# An antibody Fv against a YdhG-like protein

The surface covered by the antibody comprised two helical segments, with their adjoining loops, of a YdhG-like domain-containing protein from Paraglaciecola. All structures and binding effects were computational predictions, not measurements.

Target sequence: MHNMPNEVTEVFAAYPLKVKQALLQIRQWIEHVASENLQIGELSECLKWGEPSYITLNGIGTTLRLGRVRDSDSKFALLVHCQTRLVADFKEVYPDCEYDKNRAFLLDSAQPLPEQIIKHFILLALTYHLKR

Starting Fv: VH: EVQLQESGPSLVKPSQTLSLTCSVTGDSIILYAASWIRKFPGNKLEYMGYIFGGRDTYYHPSLKSRISITRDTSKNQHYLQLSSVTTEDTATYYCANWSTPYWGEGTLVTVSA VL: DIVLTQSPATLSVTPGDSVSLSCRASQSVKTNFHWYQQKSHESPRLLIKYGSTLYSGIPSRFSGSGSGTDFTLSINSVETEDFGMYFCQQAQGNLVTFGGGTKLEIK

In silico complex, binder last:
Amino acid sequence: MHNMPNEVTEVFAAYPLKVKQALLQIRQWIEHVASENLQIGELSECLKWGEPSYITLNGIGTTLRLGRVRDSDSKFALLVHCQTRLVADFKEVYPDCEYDKNRAFLLDSAQPLPEQIIKHFILLALTYHLKR
Amino acid sequence: EVQLQESGPSLVKPSQTLSLTCSVTGDSIILYAASWIRKFPGNKLEYMGYIFGGRDTYYHPSLKSRISITRDTSKNQHYLQLSSVTTEDTATYYCANWSTPYWGEGTLVTVSA
Amino acid sequence: DIVLTQSPATLSVTPGDSVSLSCRASQSVKTNFHWYQQKSHESPRLLIKYGSTLYSGIPSRFSGSGSGTDFTLSINSVETEDFGMYFCQQAQGNLVTFGGGTKLEIK
Repeated sequence: MHNMPNEVTEVFAAYPLKVKQALLQIRQWIEHVASENLQIGELSECLKWGEPSYITLNGIGTTLRLGRVRDSDSKFALLVHCQTRLVADFKEVYPDCEYDKNRAFLLDSAQPLPEQIIKHFILLALTYHLKR
Repeated sequence: EVQLQESGPSLVKPSQTLSLTCSVTGDSIILYAASWIRKFPGNKLEYMGYIFGGRDTYYHPSLKSRISITRDTSKNQHYLQLSSVTTEDTATYYCANWSTPYWGEGTLVTVSA
Repeated sequence: DIVLTQSPATLSVTPGDSVSLSCRASQSVKTNFHWYQQKSHESPRLLIKYGSTLYSGIPSRFSGSGSGTDFTLSINSVETEDFGMYFCQQAQGNLVTFGGGTKLEIK
């Protein structure tokens, strides 16, 4: 993954401080998961719907978006396209986590980030179309 | 940093099953596709197959009748079984993350009567 | 079953020479293509990922170019620690495959 585009940097800069810190940590985990799993290939970082978005250039993943939760200073989300089964399948593995419909894995920057669970979500998003 | 270490017998007799263990430290194997690669005498590398996320396995077509790759996430280990070995299976066996920046040290397995 | 063909099989050089190693894929692998070095009695190590991206900790005298079917690894001013085997790898298809290797040896 290349240097962060200016428009993405501006979006991170505008988040509440703890949300910004959490999402920047998650951005590092996105980069780590991709670097550890070369089948994922290179990632594109851009804005989709005004939110930092991570796209596999080889097409094996689904788009992963990072966003804040409206009307919250601490909550944020990892989002995927609602037509995927990713969130539905993830709920069955991690039923105690918080979700929004079939599109969002919800998190709170006021709580310790569950690193392994978050990395697992990232891996599934970035490999979503890999031989099913 | 992630480290991988192969273990198992260095000598196996023809027709037996070769069984190897890969022990992983530094990160959880749930985050990786666990794979096995072997290097034959003469420096030819063969990607044997992988297990991904506990969901799917993929095996080299020439091996699919004889190979099994499994894992135990609670022990952070993955395993290779190769049945009905012949002297042509003599190789150095590596465990690795998928298409991989990380390789184990390798273990030489000799198949000999 | 994507076949990777490396050339030359052996390359004999004097330290300080600049060299290029070739790898050709039987069908497009786009950029899901990597270069590895393996010295005697060591595990392979990643040099170049995705055709042209230098892996962390690898000296800048190594570089990669190409996409699709034709890939090149270049070493600018070979050093004595560079001698050994070089393998290309593709991971675009269902089956990860390797080239047959190029041996870089001292002249």

Residues were numbered sequentially along each chain, not by an antibody scheme. Binder residues carry the prefix VH or VL; all others belong to the target. Each mutant was compared with its parent, the best design up to that point, and only improvements were carried forward.

## The surface around Leu38 and Gln39

VL Tyr50→Asp replaced a CDR-L2 residue that lay against Leu38 and Gly41 and hydrogen-bonded to the Leu38 backbone. The mutation was predicted to diminish affinity. No reliable complex emerged, but a short, charged side chain was probably a poor cover for nonpolar Leu38.

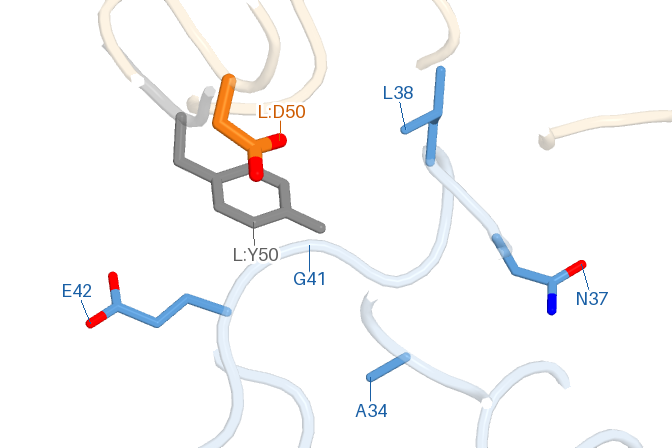
VL Tyr50→Asp near target Leu38 and Gly41, with the old side chain gray, the new one orange and target residues blue. Here and below, any dashes link polar atoms that lie close in one sampled model; the text goes by what most predictions agree on, which may be fewer bonds.

VL His34→Tyr enlarged a CDR-L1 side chain that also touched Leu38. The result was a predicted loss of affinity. The binding mode became uncertain, possibly because the longer tyrosine crowded the space that received the leucine.

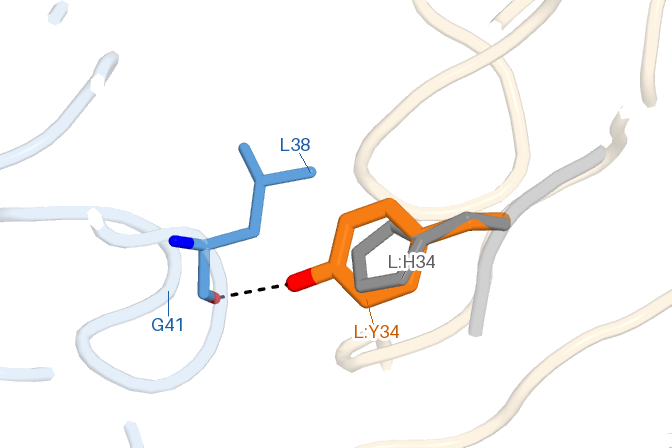
VL His34→Tyr beside target Leu38 and Gly41.

VH Trp98→Arg altered the CDR-H3 residue that bridged Gln39 on one segment and Thr127 and Leu130 on the other. Predicted affinity fell relative to the parent. The Fv could not be placed with confidence, suggesting that a flexible cation was no substitute for the broad indole ring.

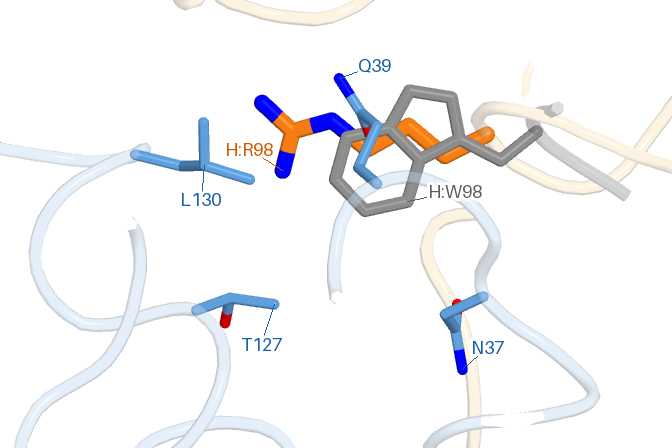
VH Trp98→Arg among target Gln39, Thr127 and Leu130.

VH Tyr32→Leu + VH Pro101→Val changed a CDR-H1 contact with Glu36 and a CDR-H3 contact with Leu38, respectively. With both mutations, the Fv was predicted to bind more tightly, and it became the parent. VH Leu32 only grazed Glu36, while VH Val101 stayed against Leu38. The VH Trp98 backbone gained a hydrogen bond to Gln39, and VH Ser99 now bonded to the Glu36 backbone and touched Asn37. CDR-H3 may have settled more closely onto the target, although neither mutation could be credited alone.

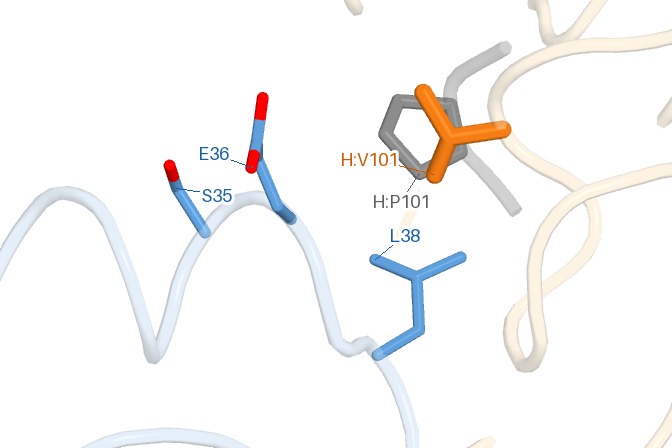
VH Pro101→Val near target Ser35, Glu36 and Leu38.

VL Asn32→Ser shortened a CDR-L1 residue in marginal contact with Leu38, Gln39 and Asn58. In its presence, modelled binding appeared diminished. Serine still brushed Leu38 and Gln39 but not Asn58, a difference too faint to explain the result securely.

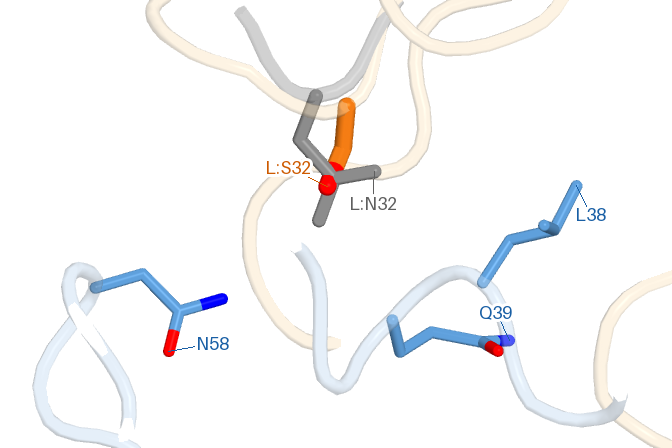
VL Asn32→Ser with target Leu38, Gln39 and Asn58.

VH Ser99→Pro replaced the CDR-H3 serine that bonded to the Glu36 backbone and lay against Asn37 and Leu38. The mutation was predicted to diminish affinity sharply. No dependable structure resulted; proline cannot donate a hydrogen bond and restricts the backbone, and either property could have disrupted the fit.

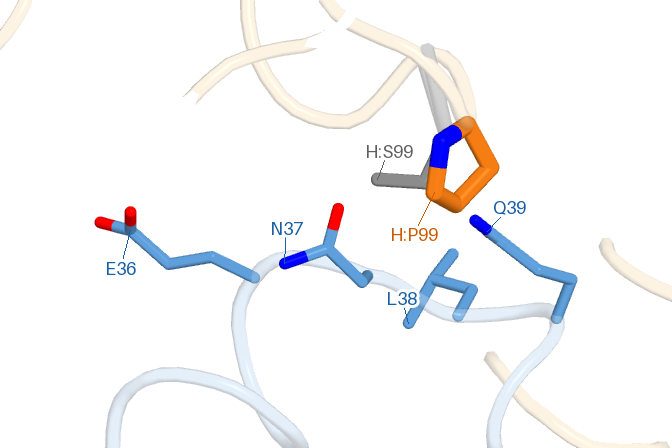
VH Ser99→Pro alongside target Glu36, Asn37 and Leu38.

VH Leu32→Glu + VL Tyr50→Trp changed both the residue skirting Glu36 and the tyrosine covering Leu38 and Gly41. The pair gave a large predicted loss of affinity. The complex was poorly defined. Repulsion from Glu36 and exchange of the tyrosine's phenol for a bulkier ring were both plausible causes, but could not be separated.

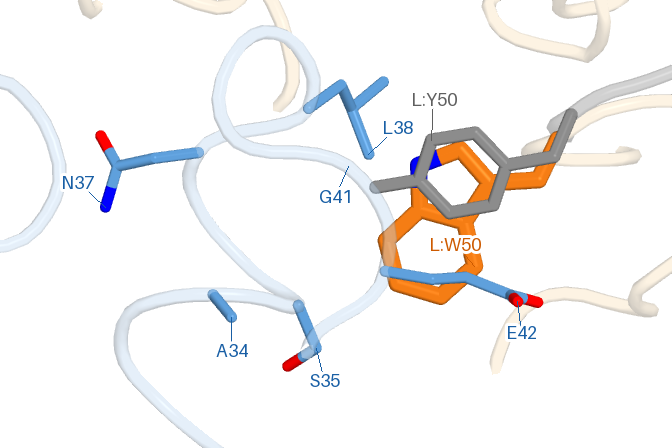
VL Tyr50→Trp near target Asn37, Leu38 and Gly41.

## The Gln116 to Arg132 segment and the interface rim

VH Tyr50→Glu + VL Asn94→Asp altered a CDR-H2 residue lightly touching Leu130 and a CDR-L3 residue hydrogen-bonded to the Lys131 backbone. Predicted affinity fell far below that of the parent. No convincing arrangement was found, despite the positive charges of Lys131 and Arg132. Aspartate lacks asparagine's side-chain donor, and glutamate may have been unwelcome beside Leu130; either could have been responsible.

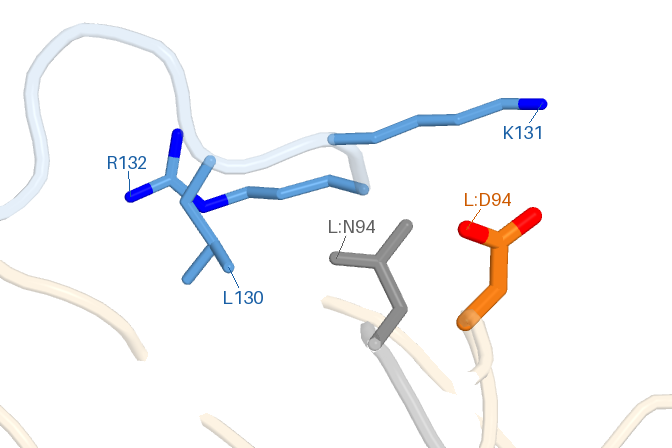
VL Asn94→Asp beside target Leu130, Lys131 and Arg132.

VH Leu31→Ala trimmed a CDR-H1 side chain resting on Gln116, Lys119 and His120. With alanine, the Fv was predicted to bind more tightly, and the mutation was retained. VH Ala31 still met Lys119 and His120, while Gln116 gained a hydrogen bond from VH Asp27 and contact with VH Ser28. VH Phe52 also reached Arg132. The smaller residue probably let the loop approach the helix more closely.

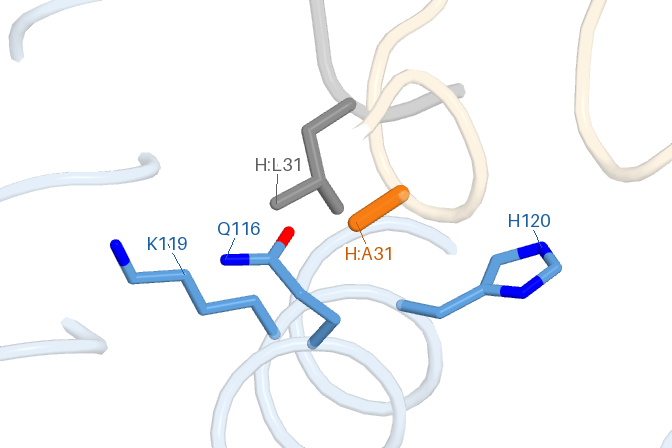
VH Leu31→Ala against target Gln116, Lys119 and His120.

VH Arg55→Tyr changed a CDR-H2 residue with no persistent target contact. In its presence, computed binding appeared diminished. Tyrosine made no lasting contact either, so direct interactions did not explain the loss.

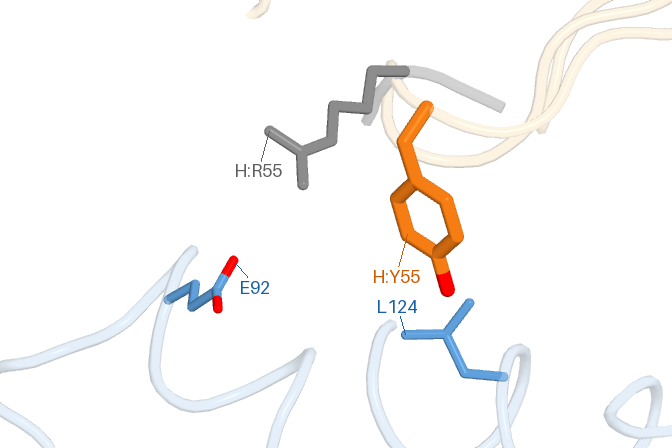
VH Arg55→Tyr with target Glu92 and Leu124.

VH Ile30→Val shortened a CDR-H1 side chain that skimmed Tyr94 and His120. The mutation seemed to leave predicted affinity intact, and the parent was kept. Valine made the same faint contacts, suggesting that the extra carbon contributed little in this parent.

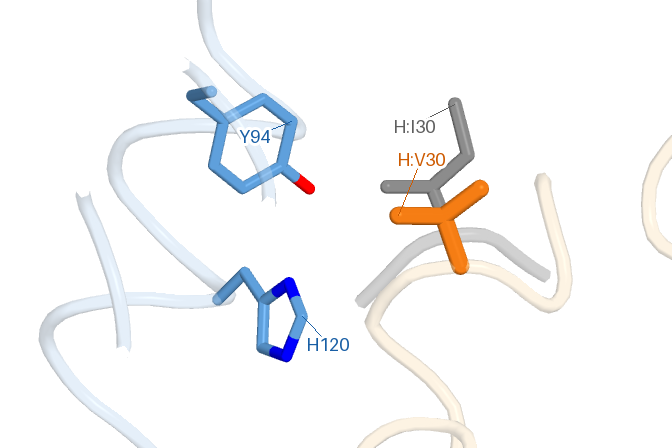
VH Ile30→Val near target Tyr94 and His120.

VH Tyr102→Val replaced a CDR-H3 residue that both lay against Glu36 and hydrogen-bonded to it. A predicted loss of affinity followed. Valine held no stable contact, and the contacts of VH Phe52 with Arg132 and framework VL Leu46 with Leu38 also disappeared. The tyrosine may therefore have helped to orient the whole Fv.

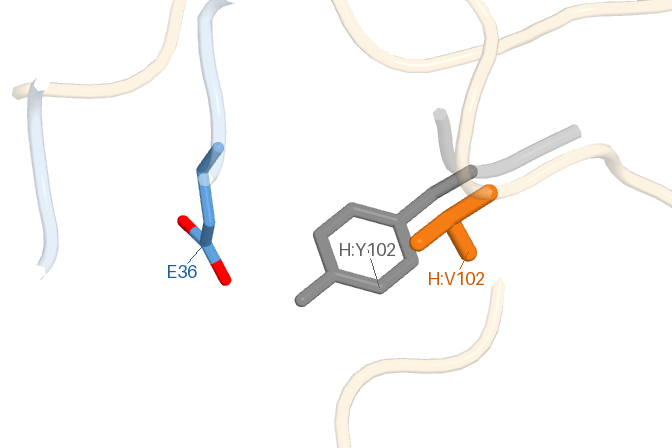
VH Tyr102→Val beside target Glu36.

## The face beneath CDR-H2 and CDR-H3

VH Gly54→Tyr added a ring at a CDR-H2 position that had not consistently touched the target. Predicted affinity stayed about level with the parent, so glycine remained. Tyrosine reached Asp89, Val93, His120 and Leu124, but the cost of shielding Asp89 from water or constraining the loop may have offset this added contact.

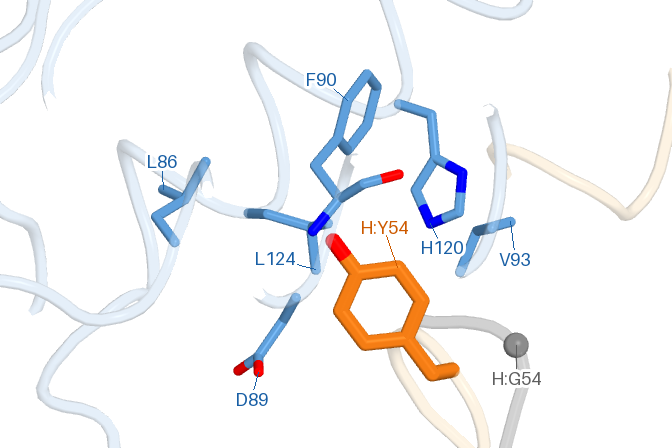
VH Gly54→Tyr among target Asp89, Val93, His120 and Leu124.

VH Trp98→Ala truncated the residue that now spanned Asn37, Gln39, Thr127 and Leu130. With alanine, the Fv was predicted to bind far less tightly. As with arginine, no trustworthy complex was obtained, implying that this position relied on a large aromatic surface to link the two target segments.

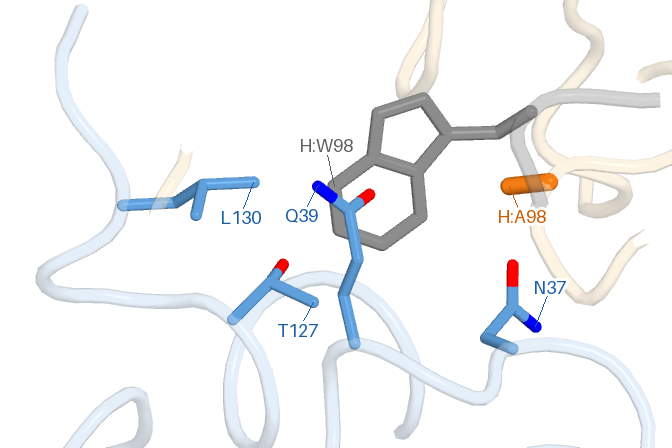
VH Trp98→Ala among target Asn37, Gln39, Thr127 and Leu130.

VH Gly53→Pro altered a CDR-H2 residue in glancing contact with His120. In its presence, modelled binding appeared greatly enhanced, and the mutant became the parent. Proline sat against His120 and Leu123, VH Ile30 reached Gln116, VH Phe52 exchanged Arg132 for Leu130, and VH Ser99 added a hydrogen bond to the Leu38 backbone. The VH Trp98 backbone bond to Gln39 and the VL Leu46 contact with Leu38 were lost. Proline probably supplied compact nonpolar surface while holding the loop in a suitable shape.

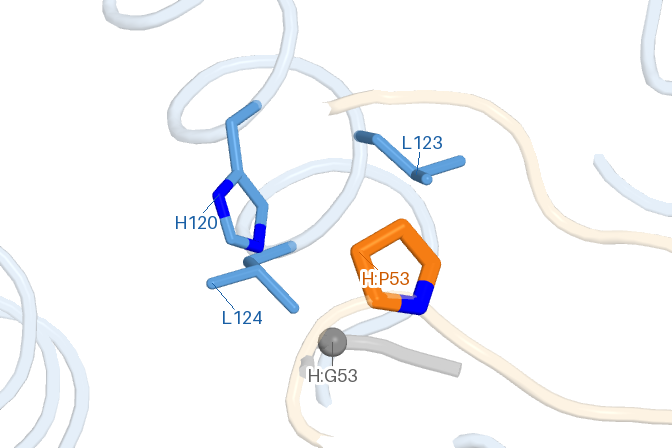
VH Gly53→Pro near target His120, Leu123 and Leu124.

VH Pro53→Ala + VH Ser99→Asn changed that contact with His120 and Leu123, together with the serine bonded to the Glu36 and Leu38 backbones. The pair was predicted to diminish affinity severely. The mode of binding was unresolved. Because earlier parents had tolerated VH Gly53, crowding by asparagine was a reasonable suspect, but neither mutation was tested alone.

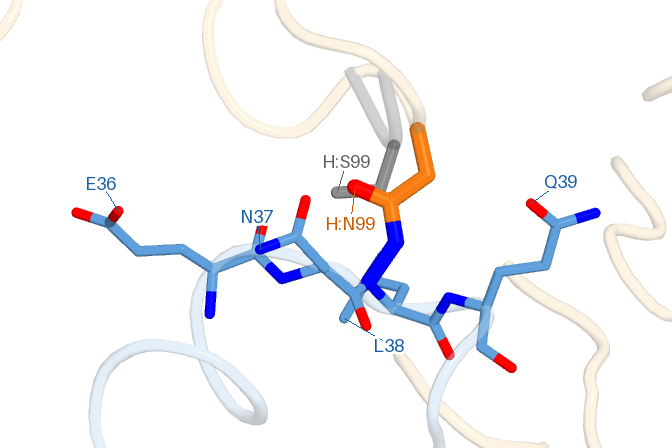
VH Ser99→Asn alongside target Glu36, Asn37 and Leu38.

VH Phe52→Leu replaced the CDR-H2 ring lying across Leu123, Thr127 and Leu130. This mutant showed a predicted loss of affinity. Leucine kept Leu123 and Thr127 but not Leu130. A new VH Arg55 contact with Tyr128 and the restored VH Trp98 backbone bond to Gln39 apparently did not compensate for the shorter reach.

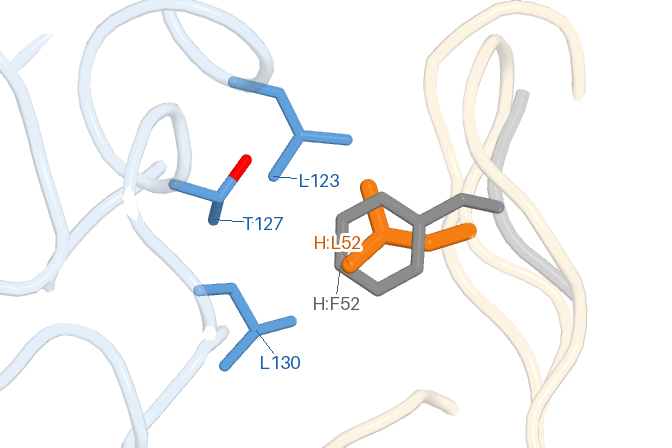
VH Phe52→Leu with target Leu123, Thr127 and Leu130.

## The interface as a whole

The best design carried VH Leu31→Ala + VH Tyr32→Leu + VH Gly53→Pro + VH Pro101→Val. Its interface was confidently modelled, and it was predicted to bind far more tightly than the starting Fv.

Final Fv: VH: EVQLQESGPSLVKPSQTLSLTCSVTGDSIIALAASWIRKFPGNKLEYMGYIFPGRDTYYHPSLKSRISITRDTSKNQHYLQLSSVTTEDTATYYCANWSTVYWGEGTLVTVSA VL: DIVLTQSPATLSVTPGDSVSLSCRASQSVKTNFHWYQQKSHESPRLLIKYGSTLYSGIPSRFSGSGSGTDFTLSINSVETEDFGMYFCQQAQGNLVTFGGGTKLEIK

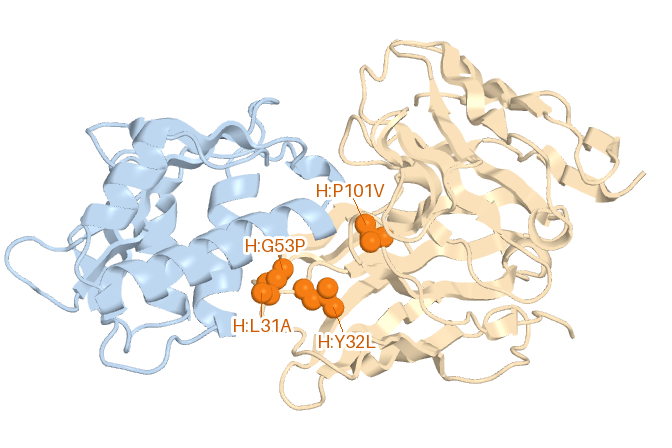
The final complex, with the target pale blue, the binder pale orange and side chains differing from the start shown as orange spheres.

Around Glu36 to Gln39, the predictions favored close packing combined with hydrogen bonds to the target backbone. This meant a small polar serine at VH 99, tyrosines at VH 102 and VL 50, and the moderately sized VL His34 and VH Val101 against Leu38, the valine having been tested only with VH Leu32. Large aromatics at VH 98 and VH 52 covered Thr127 and Leu130, whereas the helix around His120 suited compact residues, alanine at VH 31 and proline at VH 53.

The predictions disfavored shrinking those aromatics, enlarging VL His34, placing proline at VH 99 and replacing the peripheral VL Asn32 or VH Arg55. Every mutant that introduced an acidic residue also fared worse, although only VL Tyr50→Asp isolated such a change. Added contact at VH 54 brought no predicted benefit, suggesting that the fit of the existing loops mattered more than a larger footprint.